# Reading a minibinder's interface with adenine phosphoribosyltransferase

The starting design is a 63-residue, three-helix minibinder against adenine phosphoribosyltransferase from Actinomycetes.

Target: MPDTPVADLVASLLLTVPDFPEPGILFRDLTPVLADGPALRAVVDDLVAAGGPVDAVAGVEARGFLLAAAAAYASGVGTLAVRKAGKLPGEVLRESYDLEYGQAAIELHPGQLPAGSRVLLLDDVLATGGTLEAAARLLERAGYEVAGIGVVLEIAGLGGRARLAGRDVHAIIAL

Starting design: MSEERIKELFEQFKAQLKAAGNEGLSLQLNFVTFREFLYLNTDQDDFSYSELFIIGRFVKQLQ

Structure prediction before any mutation:
């Protein structure tokens, strides 16, 4: 149960629309949280604090890039981009992973930091956890230590936290 | 993205769910995963409310 000021702030700004776009769907949108300057700062500060000292912040395309850039700037370190397969030029590391409908793949450019560098991995939402687990494995294959995984919103009941068992997963709120 | 393209991709998604043995997922999970499928198979990173409405109509057909 969230009991921090930042969790309350996120919950108060989060757009929740029941029965949208169809009856039985609960739509959630973090846009109002990201658009509110004080909330964005509180969110980024919380994610950075939970991750501890790191050498870089990795973000998963596309909304994770916003959080990773802000967190990296706040920490005085660089960012690493984890992108869907086929988007990065040149030589890439690729990680394939299983989703409910089959396989997908993500990529990063290797060699941007020394082996053993500590990386905080961020995204906006933890849903099924497939992409975040693949991103963590991809970062490890690139030679990095994944110091932790941070998200703003965990959607409980979709199995994401269980899929990330063994990882240090921080969510500002879980709904 | 046009409704016709979303429909084409929905048919691919549906076939892939069947091939993976994952028919019968909840409405919420299907909504999340079809949006992810669209993200992974197109150049779109996010969807307008009108696109979300179309996505929801197709996903509801899986129920």
């Amino acid at each position: 149960m969230p009991d921090t000021p930042v969790a309350d702030l996120v919950a108060s700004l989060l757009l929740t629309v029941p029965d949208f776009p169809e009856p039985g769907i609960l739509f959630r949108d973090l846009t109002p949280v990201l658009a509110d300057g004080p909330a964005l700062r509180a969110v980024v500060d919380d994610l950075v604090a939970a991750g501890g000292p790191v050498d870089a912040v990795a973000g998963v395309e596309a909304r994770g890039f916003l959080l990773a850039a802000a967190a990296a700037y706040a920490s005085g370190v660089g960012t690493l981009a984890v992108r869907k397969a086929g988007k990065l030029p040149g030589e890439v590391l690729r990680e394939s992973y299983d989703l409910e409908y089959g396989q997908a793949a993500i990529e990063l450019h290797p060699g941007q930091l020394p082996a053993g560098s500590r990386v905080l991995l961020l995204d906006d939402v933890l849903a099924t956890g497939g992409t975040l687990e693949a991103a963590a494995r991809l970062l490890e294959r690139a030679g990095y230590e994944v110091a932790g995984i941070g998200v703003v919103l965990e959607i409980a009941g979709l199995g994401g936290r269980a899929r990330l068992a063994g990882r240090d997963v921080h969510a500002i709120i879980a709904l | 993205m046009s409704e016709e393209r979303i429909k084409e991709l929905f048919e691919q998604f549906k076939a892939q769910l069947k091939a993976a043995g994952n028919e019968g997922l909840s409405l919420q999970l299907n909504f999340v995963t079809f949006r992810e499928f669209l993200y992974l198979n197109t150049d779109q990173d996010d969807f307008s409310y009108s696109e979300l409405f179309i996505i929801g109509r197709f996903v509801k057909q899986l129920q």

Helix 1 rests on target Glu100 and Tyr101, while helix 2 stretches from target Ile25 to Lys84. The following loop faces target Glu61 to Arg63, and helix 3 covers target Phe20 and Phe27. All structures and effects here come from computational prediction, not measurement.

## 1. Gln16→Gly

Q: Gln16, in helix 1, lies against target Tyr101. Should I expect glycine to leave binding intact, or change it?

A: Change it, for the better, the prediction says, so the substitution is kept. Gly16 only grazes target Glu100 and Tyr101. Removing the side chain may give that loop room to settle.

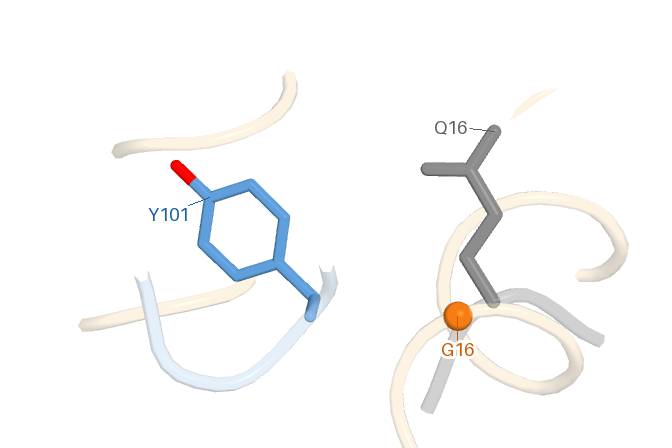
Gln16→Gly beside target Tyr101, with the old side chain gray, the new residue orange and the target blue. Dashes in these pictures mark polar contacts in a single prediction; the text follows the consensus of the predictions, so the two can differ.

## 2. Arg35→Met/Glu36→Tyr

Q: In helix 2, Arg35 brushes target Phe27, while Glu36 touches target Leu99 and hydrogen-bonds to Tyr101 and Thr131. Is this mutant a gain, a loss, or neutral for binding?

A: A predicted loss. Met35 has no stable partner, and Tyr36 hardly reaches target Tyr101. The missing hydrogen bonds are a likely cost.

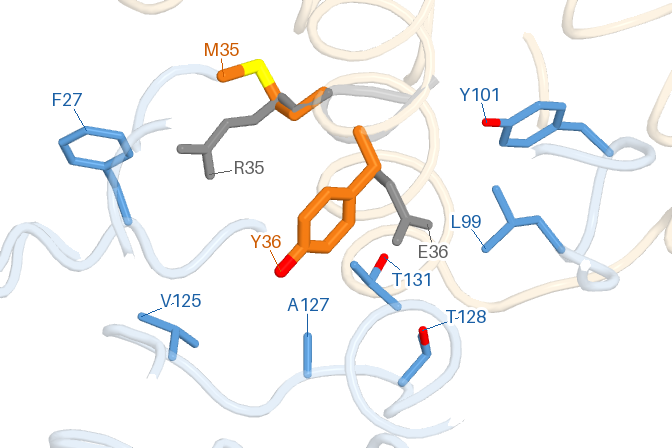
Arg35→Met/Glu36→Tyr with target Phe27, Leu99, Tyr101 and Thr131.

## 3. Thr33→Leu/Phe53→Lys

Q: Thr33 in helix 2 meets target Glu100 and Tyr101, and Phe53 in helix 3 meets target Phe20 and Pro21. Say we engineer both substitutions: gain, loss, or no real change?

A: A gain in modelled binding, and both carry forward. Each position keeps its partners, while Glu36 adds packing against target Tyr101, and Lys60 against target Glu22. Neither substitution can be credited alone.

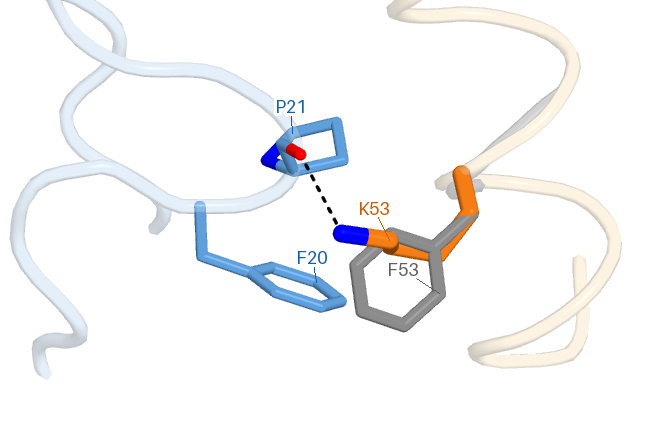
Phe53→Lys with target Phe20 and Pro21.

## 4. Glu36→Thr/Tyr39→Asn/Leu52→Phe

Q: Glu36 hydrogen-bonds to target Tyr101, Tyr39 in helix 2 contacts target Glu61 and Lys84, and Leu52 in helix 3 covers target Phe20 and Phe27. Would these substitutions mature affinity?

A: No, predicted affinity erodes. Thr36 only skims target Tyr101, and Asn39 keeps just a backbone hydrogen bond to target Lys84. Phe52 adds target Pro21, perhaps too little to offset shortening Glu36.

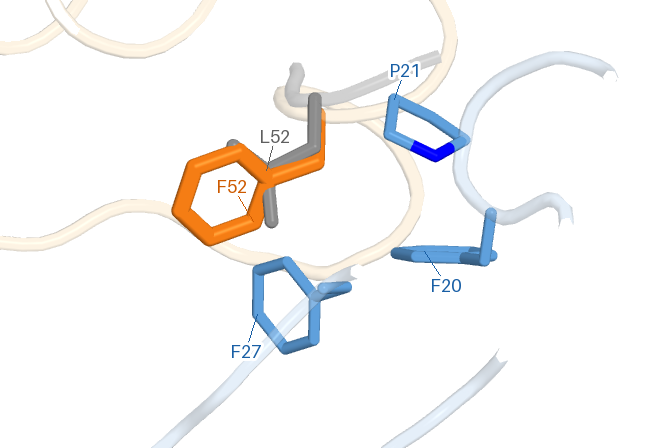
Leu52→Phe with target Phe20, Pro21 and Phe27.

## 5. Leu33→Ser/Tyr39→Ser/Lys53→Glu

Q: Leu33 touches target Glu100 and Tyr101, Tyr39 target Glu61 and Lys84, and Lys53 target Phe20 and Pro21. Should I expect binding to stay intact?

A: Yes, it is predicted to stay about level, and the best design so far stands. Ser33 retains target Tyr101, Ser39 its backbone bond to target Lys84, and Glu53 target Phe20. The ring of Tyr39 seems dispensable.

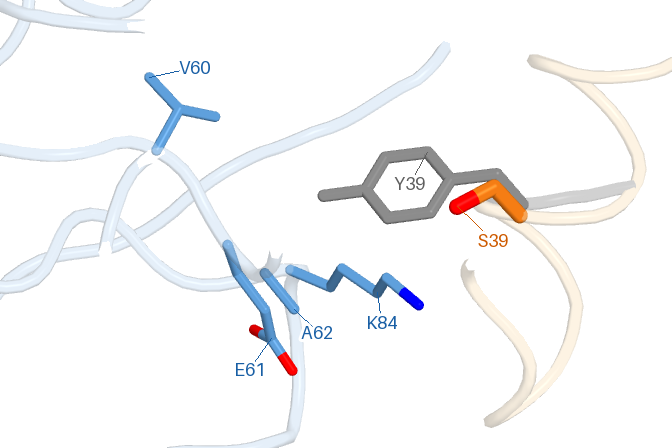
Tyr39→Ser with target Glu61, Ala62 and Lys84.

## 6. Leu33→Ile

Q: Leu33 leans on target Glu100 and Tyr101. How would you label the isoleucine mutant: gain, loss, or neutral?

A: Neutral for computed binding, so leucine stays. Isoleucine reaches the same partners, suggesting that either branching pattern fits.

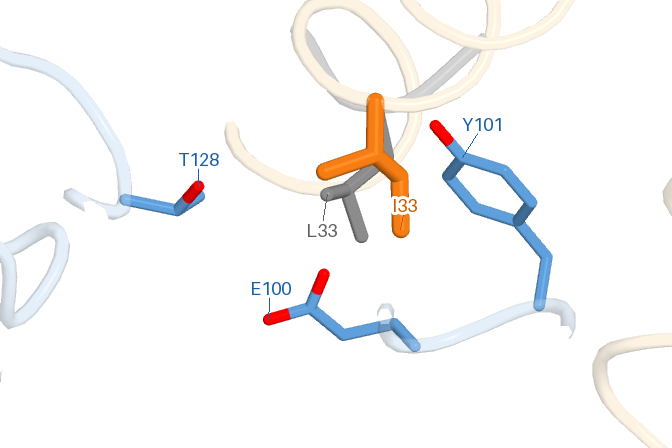
Leu33→Ile with target Glu100, Tyr101 and Thr128.

## 7. Phe13→Ile/Leu52→Arg

Q: Phe13 in helix 1 contacts target Tyr101, and Leu52 target Phe20 and Phe27. Say we replace both: gain, loss, or no real change?

A: A large predicted loss. Both keep their partners, but Phe31 loses target Phe27 and Glu36 loses target Leu99. Arginine's charge may suit the hydrophobic patch poorly, though removing the Phe13 ring could also matter.

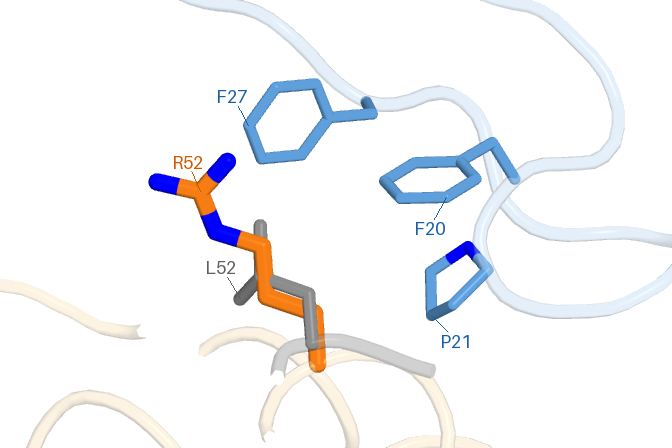
Leu52→Arg with target Phe20, Pro21 and Phe27.

## 8. Ala20→Lys/Tyr39→Ser/Asp46→Trp

Q: Ala20 in helix 1 grazes target Glu100, Tyr39 contacts target Glu61 and Lys84, and loop residue Asp46 brushes target Arg63. Would this count as affinity maturation?

A: Yes, modelled affinity rises, and all three are kept. Lys20 forms a salt bridge with target Asp98 and lies along Glu100 and Tyr101. Trp46 covers target Ala62 and Arg63, while Ser39 preserves the backbone bond to target Lys84. The new charge pair and broader packing may each help.

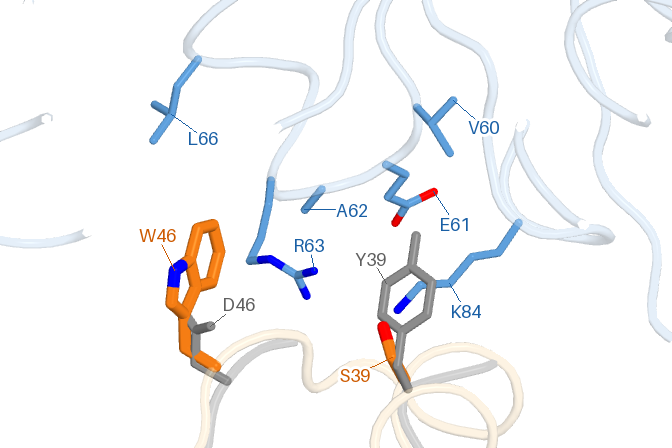
Tyr39→Ser/Asp46→Trp with target Glu61, Ala62, Arg63 and Lys84.

## 9. Gly16→Met/Leu29→Met

Q: Gly16 scarcely meets target Glu100 and Tyr101, and Leu29 in helix 2 rests on target Leu158. Will two methionines leave binding intact, or change it?

A: The predicted change is for the worse. Met16 contacts target Tyr101, and Met29 adds target Thr128. Refilling the space at position 16 may undo glycine's benefit.

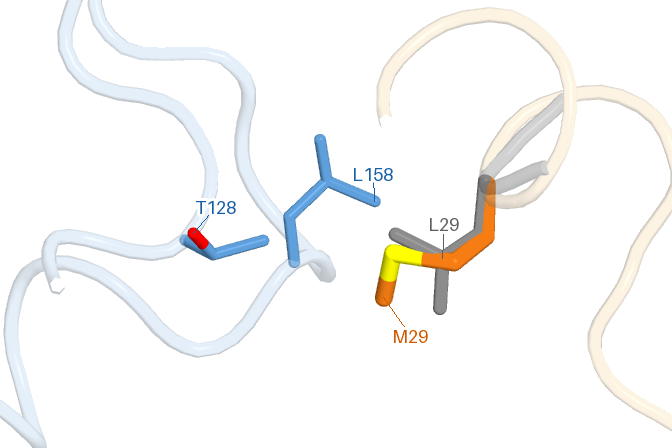
Leu29→Met with target Thr128 and Leu158.

## 10. Asp45→Tyr/Trp46→Asp

Q: Loop residue Asp45 pairs with target Lys84 near the like-charged Glu61, and Trp46 covers target Ala62 and Arg63. Is this mutant a gain, a loss, or neutral?

A: Neutral in the prediction, and it is not adopted. Tyr45 hydrogen-bonds to target Glu61 and, through its backbone, Arg63. Asp46 forms a salt bridge with that arginine. These contacts plausibly balance those surrendered.

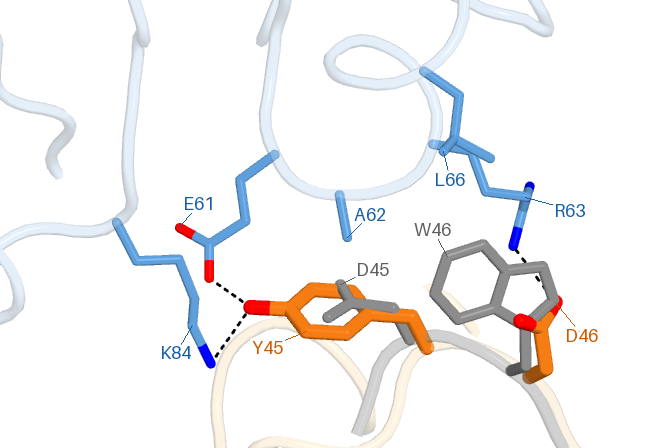
Asp45→Tyr/Trp46→Asp with target Glu61, Ala62, Arg63 and Lys84.

## 11. Leu40→Trp/Asp45→Met

Q: Leu40 in helix 2 sits loosely among target residues including Lys84, Leu99 and Ala104, while Asp45 pairs with that lysine. Suppose we build this mutant: what happens to binding?

A: It is predicted to weaken. Trp40 presses on target Lys84, Ala104 and Ile106, and Met45 trades its salt bridge for contact with target Arg63. Glu36 loses packing against target Leu99 and Tyr101, possibly displaced by the bulky tryptophan.

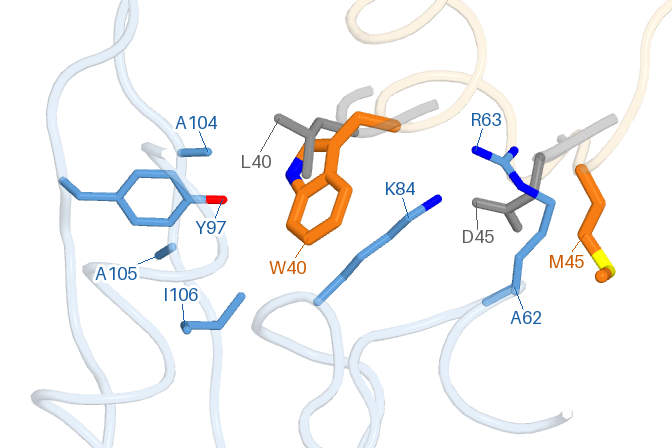
Leu40→Trp/Asp45→Met with target Arg63, Lys84, Ala104 and Ile106.

## 12. Glu36→Leu/Gln44→Asn

Q: Glu36 touches target Leu99 and hydrogen-bonds to Tyr101, while loop residue Gln44 skims target Lys84. Is this pair affinity-maturing?

A: No, computed affinity falls. Asn44 stays peripheral, and Leu36 retains only target Leu99. Leucine's side chain cannot hydrogen-bond, which probably explains the decline.

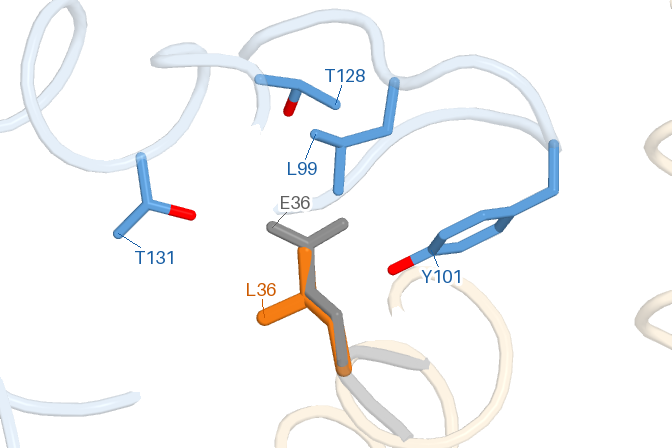
Glu36→Leu with target Leu99, Tyr101 and Thr131.

## 13. Gly16→Trp/Leu27→Ile/Tyr49→Asn

Q: Gly16 grazes target Tyr101, Leu27 in helix 2 meets target Gly24 and Ile25, and Tyr49 in helix 3 meets target Phe20 and Phe27. Should I expect binding to change?

A: Yes, it is predicted to become far worse. Ile27 keeps its partners, but Asn49 loses target Phe27. Trp16 engages target Leu99 and Tyr101, while binder Phe13 and Leu17 lose their hold on that loop, which suggests crowding.

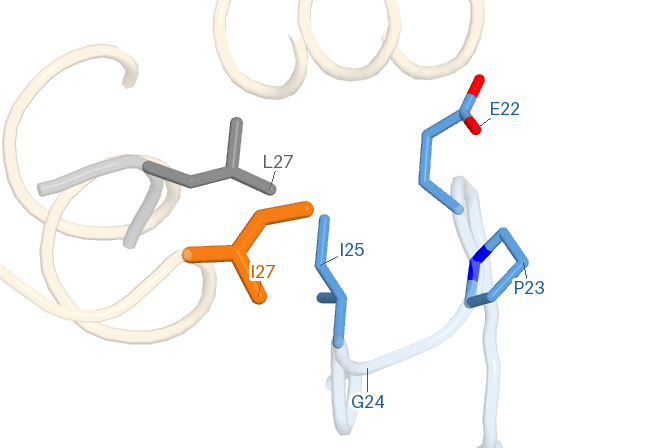
Leu27→Ile with target Gly24 and Ile25.

## 14. Val32→Ile

Q: Val32 in helix 2 sits against target Leu158. Should isoleucine be labelled gain, loss, or neutral?

A: Neutral for predicted binding, so valine remains. Ile32 only brushes target Ala127, Ile155 and Leu158, so its extra carbon apparently adds little.

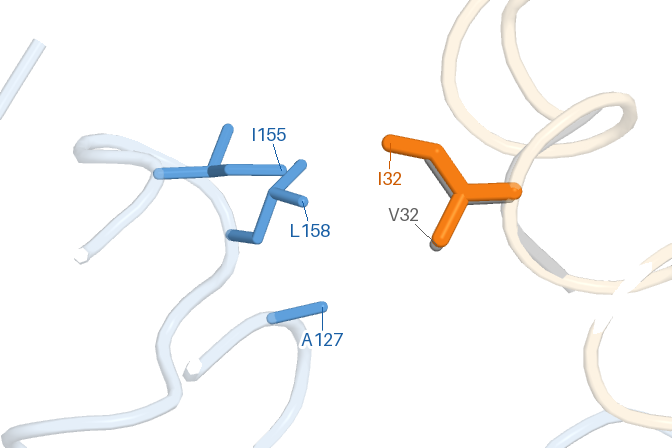
Val32→Ile with target Ala127, Ile155 and Leu158.

## 15. Val32→Glu/Asp45→Ala

Q: Val32 touches target Leu158, and Asp45 pairs with target Lys84. Say we introduce both substitutions: gain, loss, or no real change?

A: No real change is predicted, and neither is kept. Glu32 still reaches target Leu158, and Ala45 makes a backbone hydrogen bond to target Arg63. The Asp45 salt bridge appears nonessential, perhaps offset by repulsion from target Glu61.

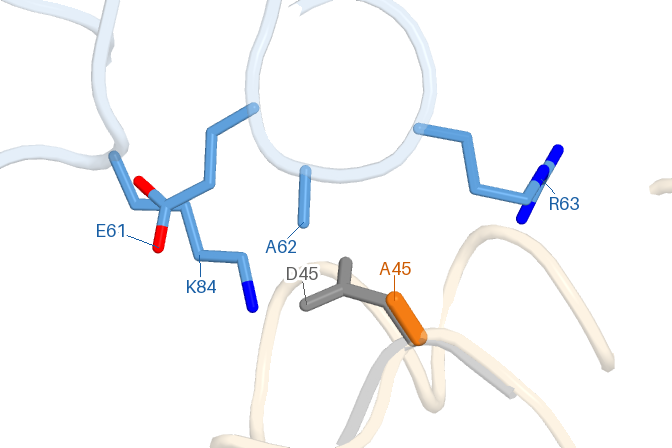
Asp45→Ala with target Glu61, Arg63 and Lys84.

## 16. Leu52→Trp

Q: Leu52 lies on target Phe20 and Phe27. Would tryptophan mature affinity?

A: No, modelled affinity stays flat, and leucine is retained. Trp52 covers the same rings, and Lys53 gains a salt bridge with target Glu22, but Leu17 loses target Glu100. The patch seems to tolerate bulk without rewarding it.

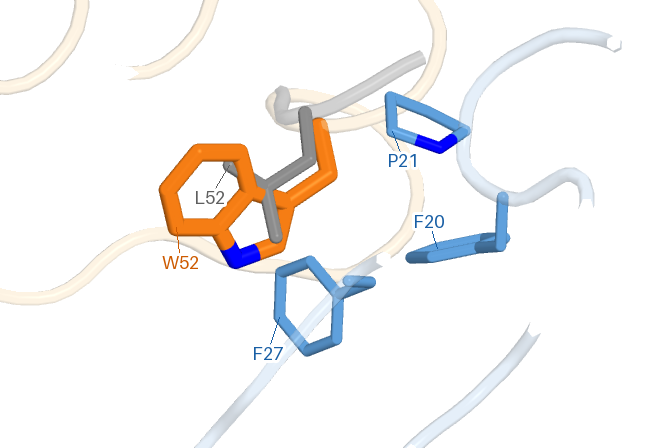
Leu52→Trp with target Phe20, Pro21 and Phe27.

## What this target favors

Mutant 8 is the best overall, carrying Gln16→Gly/Ala20→Lys/Thr33→Leu/Tyr39→Ser/Asp46→Trp/Phe53→Lys. Its predicted binding is far better than the starting design's, and its interface is confidently modelled.

Final design: MSEERIKELFEQFKAGLKAKGNEGLSLQLNFVLFREFLSLNTDQDWFSYSELKIIGRFVKQLQ

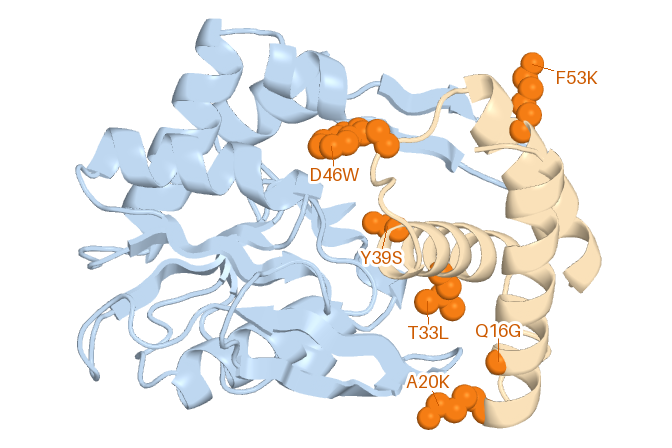
The final complex, with the target pale blue, the binder pale orange and substituted side chains as orange spheres.

Around target Tyr101, the predictions favor hydrophobic packing from binder Phe13, Leu17, Leu33 and Phe37, with a hydrogen-bonding glutamate at 36 and glycine at 16. That glycine is the only improvement shown in isolation. Lys20 opposite target Asp98 and Trp46 over target Arg63 are favored as part of a group.

Against target Phe20 and Phe27, the predictions favor aromatic or aliphatic side chains, as supplied by binder Phe31, Tyr49 and Leu52. Binder positions 32, 33, 39 and 45 appear more forgiving.

They disfavor mutants that replace Glu36, add bulk at 16 or 40, put arginine at 52 or shrink Tyr49, although each of these warnings rests on substitutions made in combination.